The target is a GYD family protein with the sequence: MPHYVALLNWTEQGIRSVKETVKRAENAKAMARKLGGKLDVWYTMGKHDIVSIIEMPSDEAYNKFAVWLGSQGNVRTTTLKAWPQEEMSKIIDGLP

The starting antibody Fv, numbered sequentially along each chain, is: VH: EVQLQQSGAELVKAGASVKLSCPASGLSFTDDEIHWVKQRPEQGLEWIGRIKPKNGDTKFDPKFQGKATITADTSSNTAYLQLSSLTSEDTAVYYCAREDEALNVYWGQGTTLTVSS VL: DIQMTQSSSSFSVSLGDRVTITCKATEDVQGMLAWYQQKPGSAPRLLISGALILETGVPSRFSGSGSGKDYTLSITSLQTEDVATYYCQQYNTDVYTFGGGTKLEIK

Predicted starting complex, target first:
Amino acid sequence: MPHYVALLNWTEQGIRSVKETVKRAENAKAMARKLGGKLDVWYTMGKHDIVSIIEMPSDEAYNKFAVWLGSQGNVRTTTLKAWPQEEMSKIIDGLP
Amino acid sequence: EVQLQQSGAELVKAGASVKLSCPASGLSFTDDEIHWVKQRPEQGLEWIGRIKPKNGDTKFDPKFQGKATITADTSSNTAYLQLSSLTSEDTAVYYCAREDEALNVYWGQGTTLTVSS
Amino acid sequence: DIQMTQSSSSFSVSLGDRVTITCKATEDVQGMLAWYQQKPGSAPRLLISGALILETGVPSRFSGSGSGKDYTLSITSLQTEDVATYYCQQYNTDVYTFGGGTKLEIK
């Protein structure tokens, strides 16, 4: 199953209503399940406000999730497509 | 393979009680939520409440507290809606709906309840 | 509890029309908003979840939008099978609530 790392920053709307962030995260987890995937949420200190590890059945499913999340207006997303170490090993094994 | 076959139509006298059934098959009944929805003739949908069969936890719209009781029997994979002190206002179609952890929703065909004086 | 208001109870429409149905919540429902279609004698059919996500088998002429308190269902190029009553429903809180419904009628 494809993996993604989402680097998130609150928008002005998102930080002004930050007391709702845990509820918003639970709603996001539910939407990830609806799309056949799974979402882990970590609140971070530094350049980004939230880092999430996301599994989705396809890039299309991930993009639907990301668009839905952005449409709520509380975060801006930078996406990294990611490979667990085991999957990366298979890619290395296929090198000429 | 989710199947929701609700009990057949009921004709019941005012003042009595009725118990409507919603047997569910094919999926893990205990992990889902079972919801009940009322629709009066020519009217909209009204959410009554839901039960989590795993632990029997219920929630109700306040306007149905005291009117409606929701139970579940995990041995028969059946949810029940009981309505007490029936009046003409209770004449309606009653739907059960099954909601899984991914928020997929599966509706029964509805049970028509007619309350006679 | 959260009240859901659909501003129009009915629309007279023609085949091929673009139809827009609105739904307003008394509180922010965080995009946890469903749209249902119901035809006479039938159970409601879930069309859209999460305000935006089309359910499997729903034609692409249906679309949803909105956030916060304000949500919209759109139907482009209306077809005969789309004549029905449409309900919004919020499921953000422990007590779910439906809108009053919007009935589409052919002119």
């Amino acid at each position: 199953m494809p993996h993604y790392v989402a680097l998130l920053n609150w928008t002005e709307q998102g930080i002004r209503s930050v007391k709702e962030t845990v509820k918003r995260a639970e709603n996001a987890k539910a939407m990830a399940r609806k799309l056949g995937g799974k979402l882990d949420v970590w609140y971070t200190m530094g350049k980004h406000d939230i880092v999430s590890i996301i599994e989705m059945p396809s890039d299309e499913a991930y993009n639907k999730f990301a668009v839905w999340l952005g449409s709520q207006g509380n975060v801006r997303t930078t996406t990294l497509k990611a490979w667990p170490q085991e999957e990366m090993s298979k890619i290395i094994d296929g090198l000429p | 393979e989710v199947q929701l076959q609700q009990s057949g139509a009921e004709l019941v006298k005012a003042g009595a009680s009725v118990k409507l059934s919603c047997p569910a098959s094919g999926l893990s009944f205990t992990d889902d939520e079972i919801h009940w929805v009322k629709q009066r003739p020519e009217q909209g949908l009204e959410w009554i409440g839901r039960i989590k069969p795993k632990n029997g936890d219920t929630k109700f719209d306040p306007k149905f507290q005291g009117k409606a009781t929701i139970t579940a029997d995990t041995s028969s994979n059946t949810a029940y809606l009981q309505l007490s002190s029936l009046t003409s206002e209770d004449t309606a179609v009653y739907y059960c709906a099954r909601e899984d952890e991914a928020l997929n929703v599966y509706w029964g065909q509805g049970t028509t309840l007619t309350v006679s004086s | 509890d959260i009240q859901m208001t659909q501003s129009s109870s009915s629309f007279s429409v023609s085949l091929g029309d673009r139809v827009t149905i609105t739904c307003k919540a008394t509180e922010d429902v965080q995009g946890m908003l469903a749209w249902y279609q119901q035809k006479p004698g039938s159970a409601p059919r879930l069309l859209i979840s999460g305000a935006l996500i089309l359910e499997t088998g729903v034609p692409s002429r249906f679309s949803g939008s909105g956030s916060g308190k304000d949500y919209t269902l759109s139907i482009t190029s209306l077809q005969t099978e789309d004549v029905a009553t449409y309900y919004c429903q919020q499921y953000n809180t422990d007590v779910y609530t439906f809108g009053g419904g919007t009935k589409l009628e052919i002119k």

All structures and effects on binding described here are computed predictions, not measurements.

The first trial combines heavy N104I with light S49Q, Y91F and N92T, and the modelled interaction gets much weaker. In the starting design, heavy N104 hydrogen-bonds to target K34, and light N92 to target N27 and, through backbone, K23. Light S49 and Y91 only graze target K34 and M31, respectively. The variant cannot be placed reliably, so the loss of the asparagines' bonds is only a possible cause.

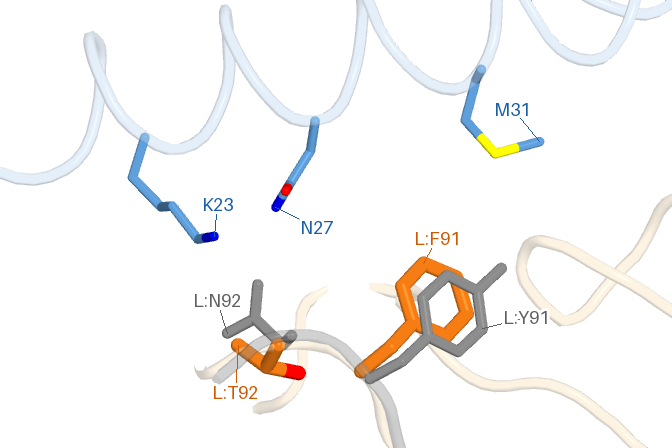
Light Y91F and N92T are laid onto the earlier pose beside target K23, N27 and M31, with old side chains gray, new ones orange and target residues blue. Here and below, any dashes link polar atoms that lie close in one sampled model; the description keeps to bonds found in a majority of the models.

Light S49T with E55G comes out far behind the starting design in the prediction. No dependable binding mode emerges, but glycine cannot keep the salt bridge from light E55 to target K34. That loss is a likely contributor, although the threonine may also matter.

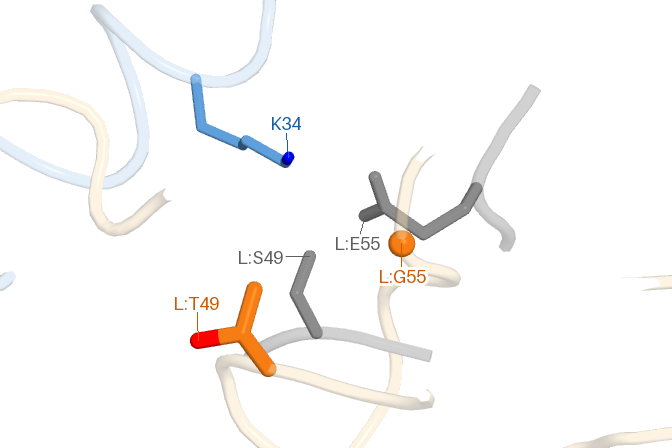
Light E55G and S49T are shown with target K34.

Pairing heavy A102P with light L52W is expected to give a weaker binder. The pose shifts: where the alanine rests against target R33, the proline meets target E26, N27 and A30. The tryptophan keeps the leucine's contact with target W68 and adds K64. Heavy E101 trades its backbone hydrogen bond to target R33 for a salt bridge and packing, but the bonds from heavy N104 to target K34 and light Q30 to target E20 disappear, perhaps outweighing the gains.

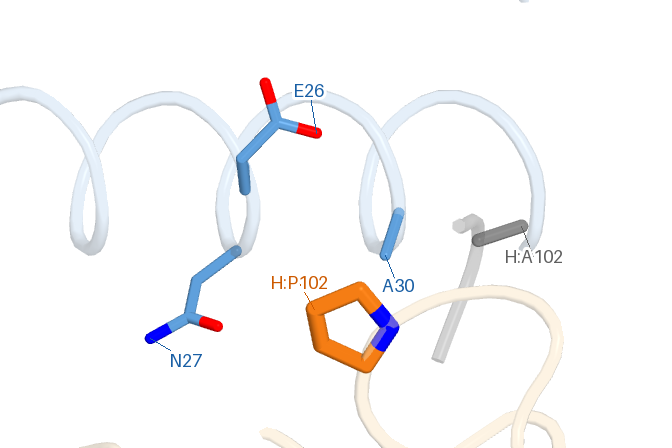
Heavy A102P is shown near target E26, N27 and A30, with the old binder laid onto the new pose.

With heavy E101Q, L103I and N104R plus light L52A, the modelled interaction weakens sharply. The original residues engage target R33, A30, K34 and W68, respectively, and their replacements have no trustworthy placement. Removing an acid and adding an arginine may be unfavorable beside the target's basic R33 and K34, though no substitution is isolated.

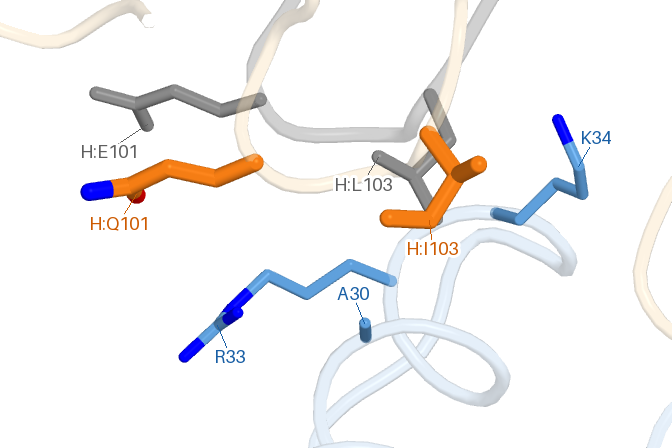
Heavy L103I and E101Q appear with target A30, R33 and K34.

Light L52Y alone comes out behind in the prediction. Like leucine, tyrosine lies against target W68, and it adds hydrogen bonds to the backbone of target V67 and W68. Heavy A102 and L103 also gain backbone bonds to target K34. However, light Q30 and N92 lose their bonds to target N27, and light I53 leaves target L35. Accommodating the larger ring seems to cost more elsewhere than it earns locally.

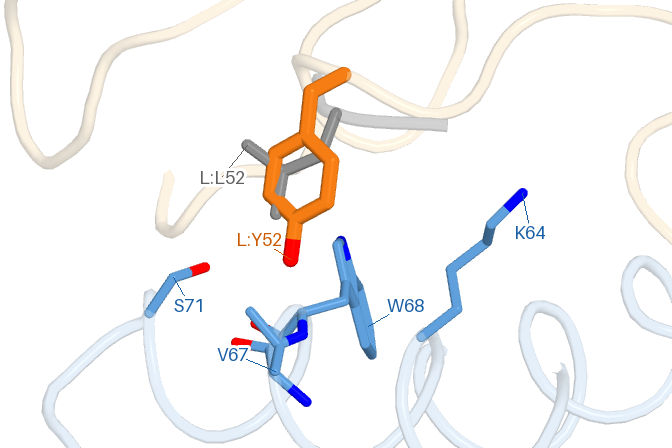
Light L52Y is shown among target K64, V67, W68 and S71.

Light Q30L leaves the modelled interaction essentially unchanged, and the starting design remains the current lead. This CDR-L1 glutamine hydrogen-bonds to target E20 and N27 and touches R24, whereas leucine lies along target K23 and R24. Light I53 also loses contact with target L35. Packing against the long aliphatic stems of lysine and arginine may offset the missing polar bonds.

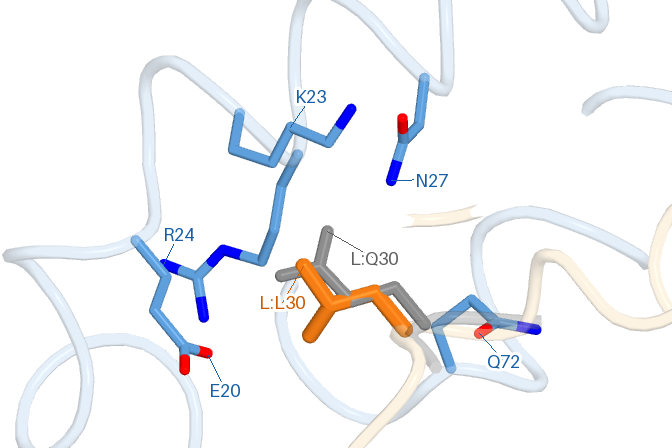
Light Q30L appears with target E20, K23, R24, N27 and Q72.

A variant carrying light M32P, G50D, I53A and N92T is expected to be a much weaker binder. In the current lead, light M32 covers target N27 and M31, light G50 makes a backbone hydrogen bond to target W68, light I53 meets target L35, and light N92 bonds to target K23 and N27. The new pose is too uncertain to interpret, although proline's backbone constraint, an acid near tryptophan and alanine's short reach are all plausible costs.

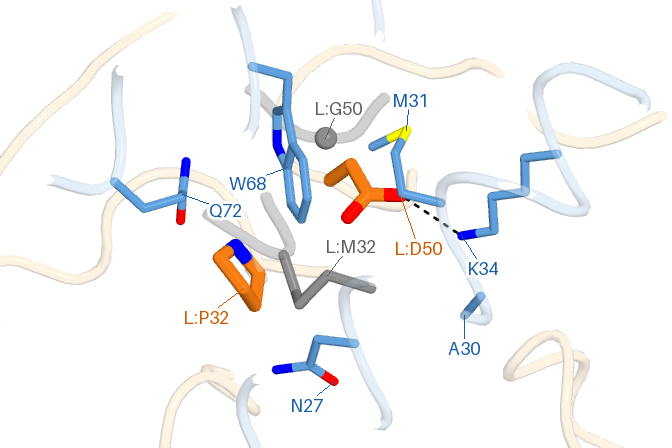
Light M32P and G50D are shown with target N27, A30, M31, K34, W68 and Q72.

Light L52Q and I53F together weaken the modelled interaction. Within CDR-L2, phenylalanine extends the isoleucine's contact with target L35 to M31 and W68, while glutamine retains little of the leucine's contact with that tryptophan. Some contacts form elsewhere, including a bond from light Q30 to target N74, but light Q30 loses its bond to target N27 and light N92 its backbone bond to target K23. The broader aromatic packing apparently does not compensate.

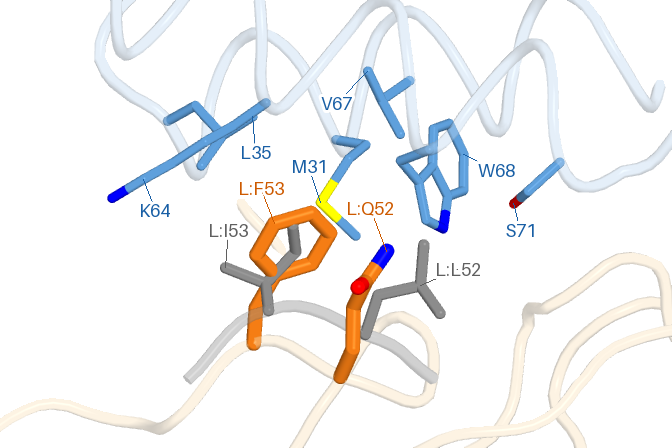
Light I53F and L52Q appear among target M31, L35, K64, V67, W68 and S71.

Heavy A102I with light L52F, I53M and Y91Q falls far behind in the prediction. The first three positions originally sit against target R33, W68 and L35, respectively, and light Y91 brushes target M31. Reshaping so much of the surface may spoil the fit, but without a credible pose the cause remains open.

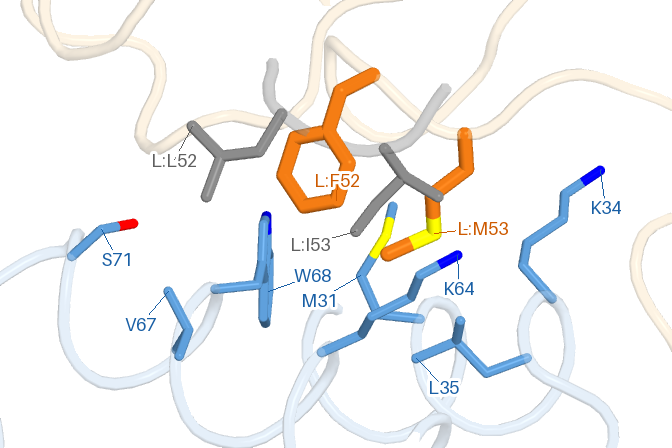
Light I53M and L52F are shown with target M31, K34, L35, K64, V67, W68 and S71.

With light G50S and Y91H, the design is expected to bind much more weakly. The glycine's backbone bond to target W68 may require an approach too close for a side chain. The variant's contacts are unresolved, however, and changing the tyrosine near target M31 could equally contribute.

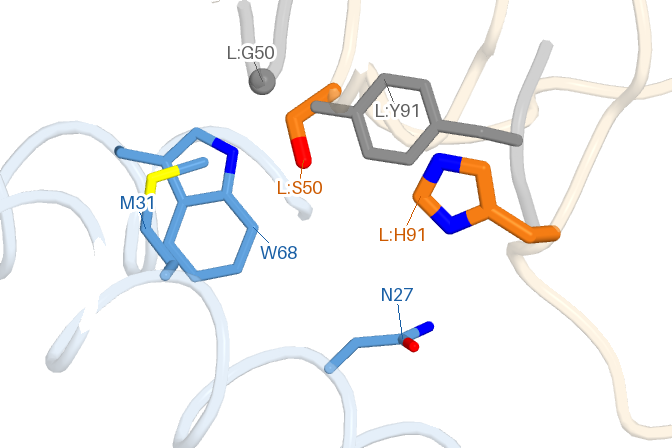
Light G50S and Y91H appear beside target N27, M31 and W68.

Light Y96R comes out ahead in the prediction and becomes the current lead. Neither tyrosine nor arginine at this CDR-L3 position makes a persistent contact with the target, so the contacts do not explain the gain.

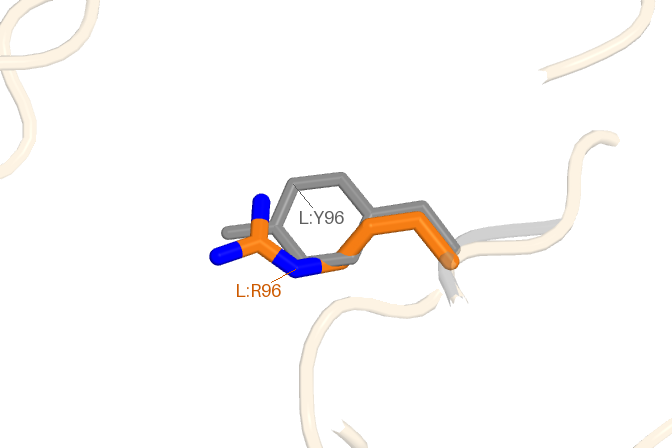
Light Y96R is shown with no target residue near enough to draw.

On this new background, light S49E with I53Q makes the modelled interaction much weaker. The framework glutamate presses against target K34, which serine only skims. The glutamine settles against target L35, whereas isoleucine lightly touches target M31 and L35. Closer contact is evidently not enough: a polar amide may suit this hydrophobic patch poorly, and the added acid may compete with light E55 for the same lysine.

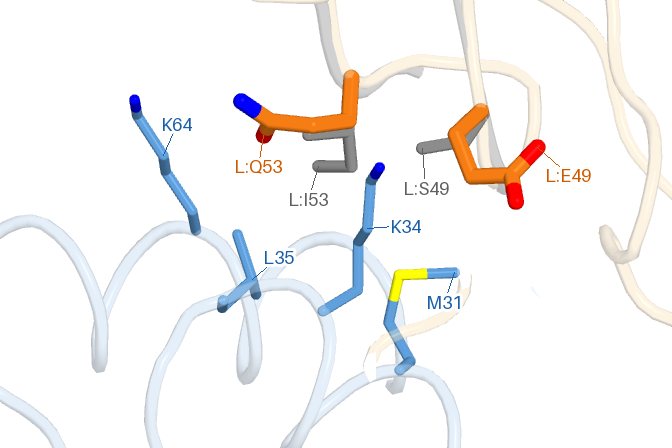
Light I53Q and S49E are shown with target M31, K34, L35 and K64.

Light M32I is expected to be a weaker binder than the current lead. Both side chains contact target N27, but isoleucine exchanges target M31 for W68, while light I53 moves against target M31. The flexible, unbranched methionine probably follows this helical surface better than a β-branched residue does.

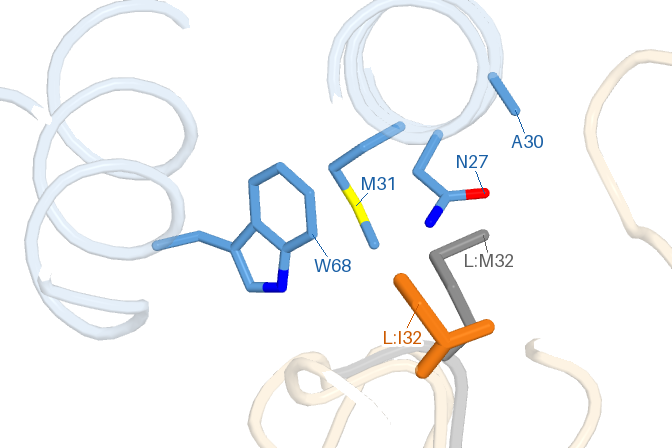
Light M32I appears with target N27, A30, M31 and W68.

Heavy N104V comes out behind in the prediction. The CDR-H3 asparagine hydrogen-bonds to target K34, whereas valine finds no lasting partner. Heavy E101 swaps its backbone bond to target R33 for a salt bridge, heavy L103 reaches target K34 and light M32 reaches target W68. These adjustments fail to make up the difference, which suggests that the asparagine's bond is valuable.

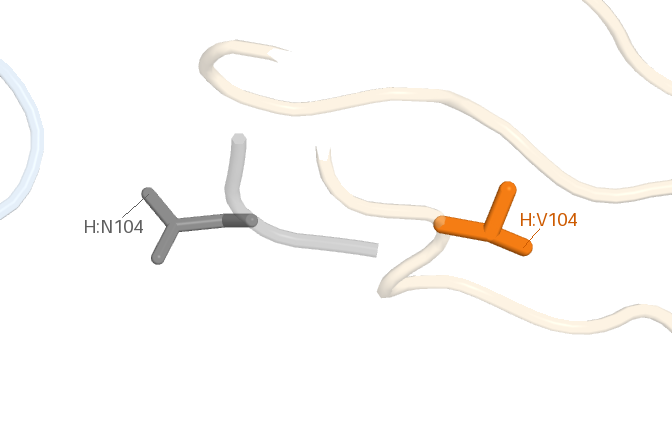
Heavy N104V is shown with the old binder laid onto the new pose and no target residue near enough to draw.

With light G31T, the modelled interaction gets weaker. The glycine's backbone bond to target Q72 gives way to threonine hydrogen bonds with target W68 and Q72. Light Q30 also gains a backbone bond to target Q72, and light I53 gains packing against target M31. These added contacts leave the decline unexplained.

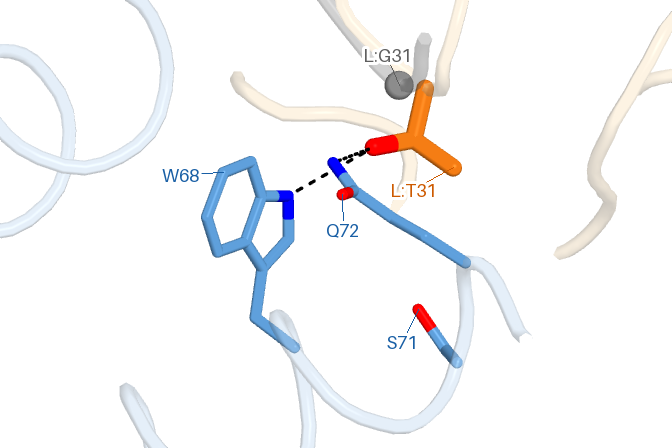
Light G31T appears beside target W68, S71 and Q72.

Light G31Q with I53L is expected to give a stronger binder, and both substitutions join light Y96R in the current lead. In place of the glycine's backbone bond, glutamine lies across target W68 and Q72 and hydrogen-bonds to target S71. Leucine turns glancing contacts with target M31 and L35 into firmer packing, and light M32 gains target W68. The longer polar reach, the closer hydrophobic fit or both could be responsible.

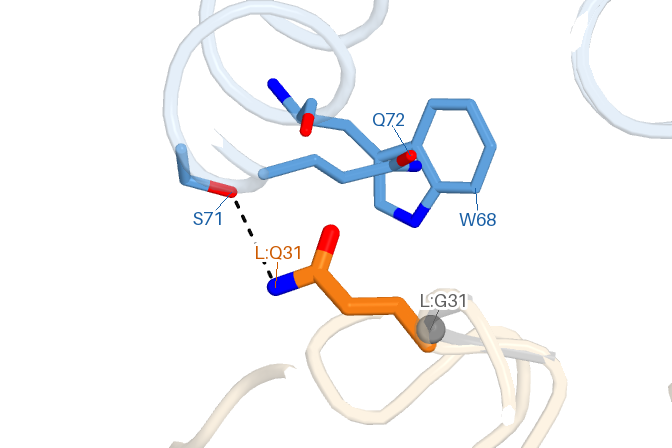
Light G31Q appears beside target W68, S71 and Q72.

Heavy I34M with light L53I, E55D and N92Y strengthens the modelled interaction, and this variant becomes the current lead. Light Y92 keeps the backbone bond to target K23, packs against that lysine and hydrogen-bonds to target E20 instead of N27. Light D55 preserves the salt bridge to target K34. The restored light I53 touches target M31, K64 and W68 rather than M31 and L35, while heavy position 34 has no steady target contact before or after.

Elsewhere, packing grows between heavy E101 and target R33, heavy L103 and target M31, and light M32 and target K23. Light Q30 loses its bond to target N27, and light Q31 and M32 leave target W68. The tyrosine's contacts offer a plausible explanation, but its contribution is not isolated.

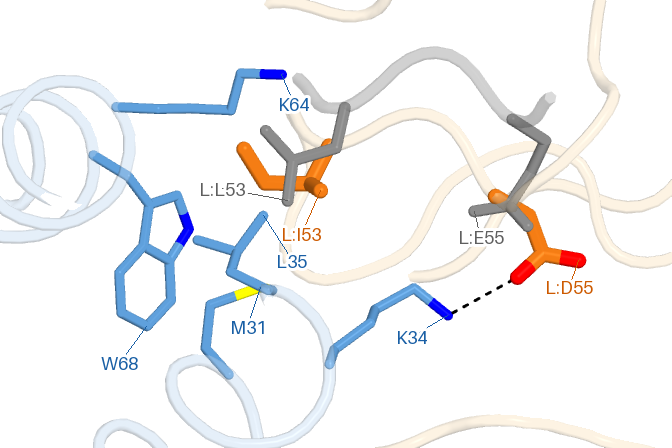
Light L53I and E55D are shown with target M31, K34, L35, K64 and W68.

This design is the best overall, with a confidently modelled interface, and comes out far ahead of the start in the prediction. It carries heavy I34M and light G31Q, E55D, N92Y and Y96R: VH: EVQLQQSGAELVKAGASVKLSCPASGLSFTDDEMHWVKQRPEQGLEWIGRIKPKNGDTKFDPKFQGKATITADTSSNTAYLQLSSLTSEDTAVYYCAREDEALNVYWGQGTTLTVSS VL: DIQMTQSSSSFSVSLGDRVTITCKATEDVQQMLAWYQQKPGSAPRLLISGALILDTGVPSRFSGSGSGKDYTLSITSLQTEDVATYYCQQYYTDVRTFGGGTKLEIK

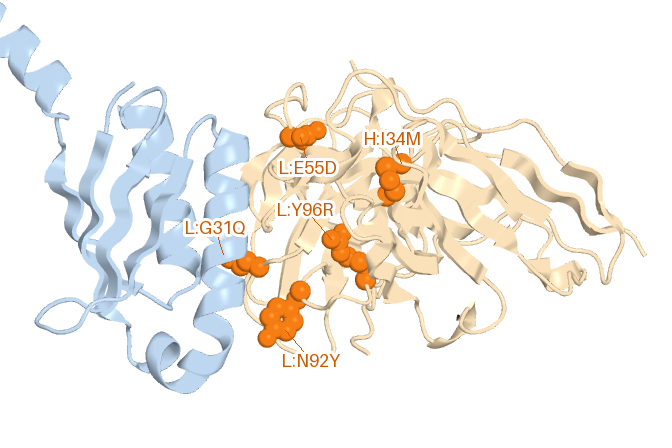
The whole final complex is shown with the target pale blue, the binder pale orange and side chains that differ from the start as orange spheres.

The predictions favor a binder that offers polar partners to target K34 and moderately sized hydrophobic residues to the helical surface around target M31 and W68. The lysine is served by asparagine at heavy 104 and an acid at light 55, while heavy E101, A102 and L103 lie along the same helix. Packing is best supported by leucine at light 52, isoleucine or leucine at light 53 and methionine at light 32, with glycine at light 50 bonding through backbone to target W68. Glutamine at light 31 reaches target S71 and Q72, and tyrosine at light 92 reaches target E20 and K23, although each is supported only in combination with other substitutions. Arginine at light 96 is favored without steady contact, and light 30 tolerates leucine.

The predictions disfavor tyrosine at light 52 and the β-branched substitutions light G31T, light M32I and heavy N104V. With less certainty, because they appear only in combinations, they also argue against removing the acid at light 55, making light 53 polar, or replacing light S49, G50 or Y91. On this surface, an added contact is worth judging by what it displaces elsewhere.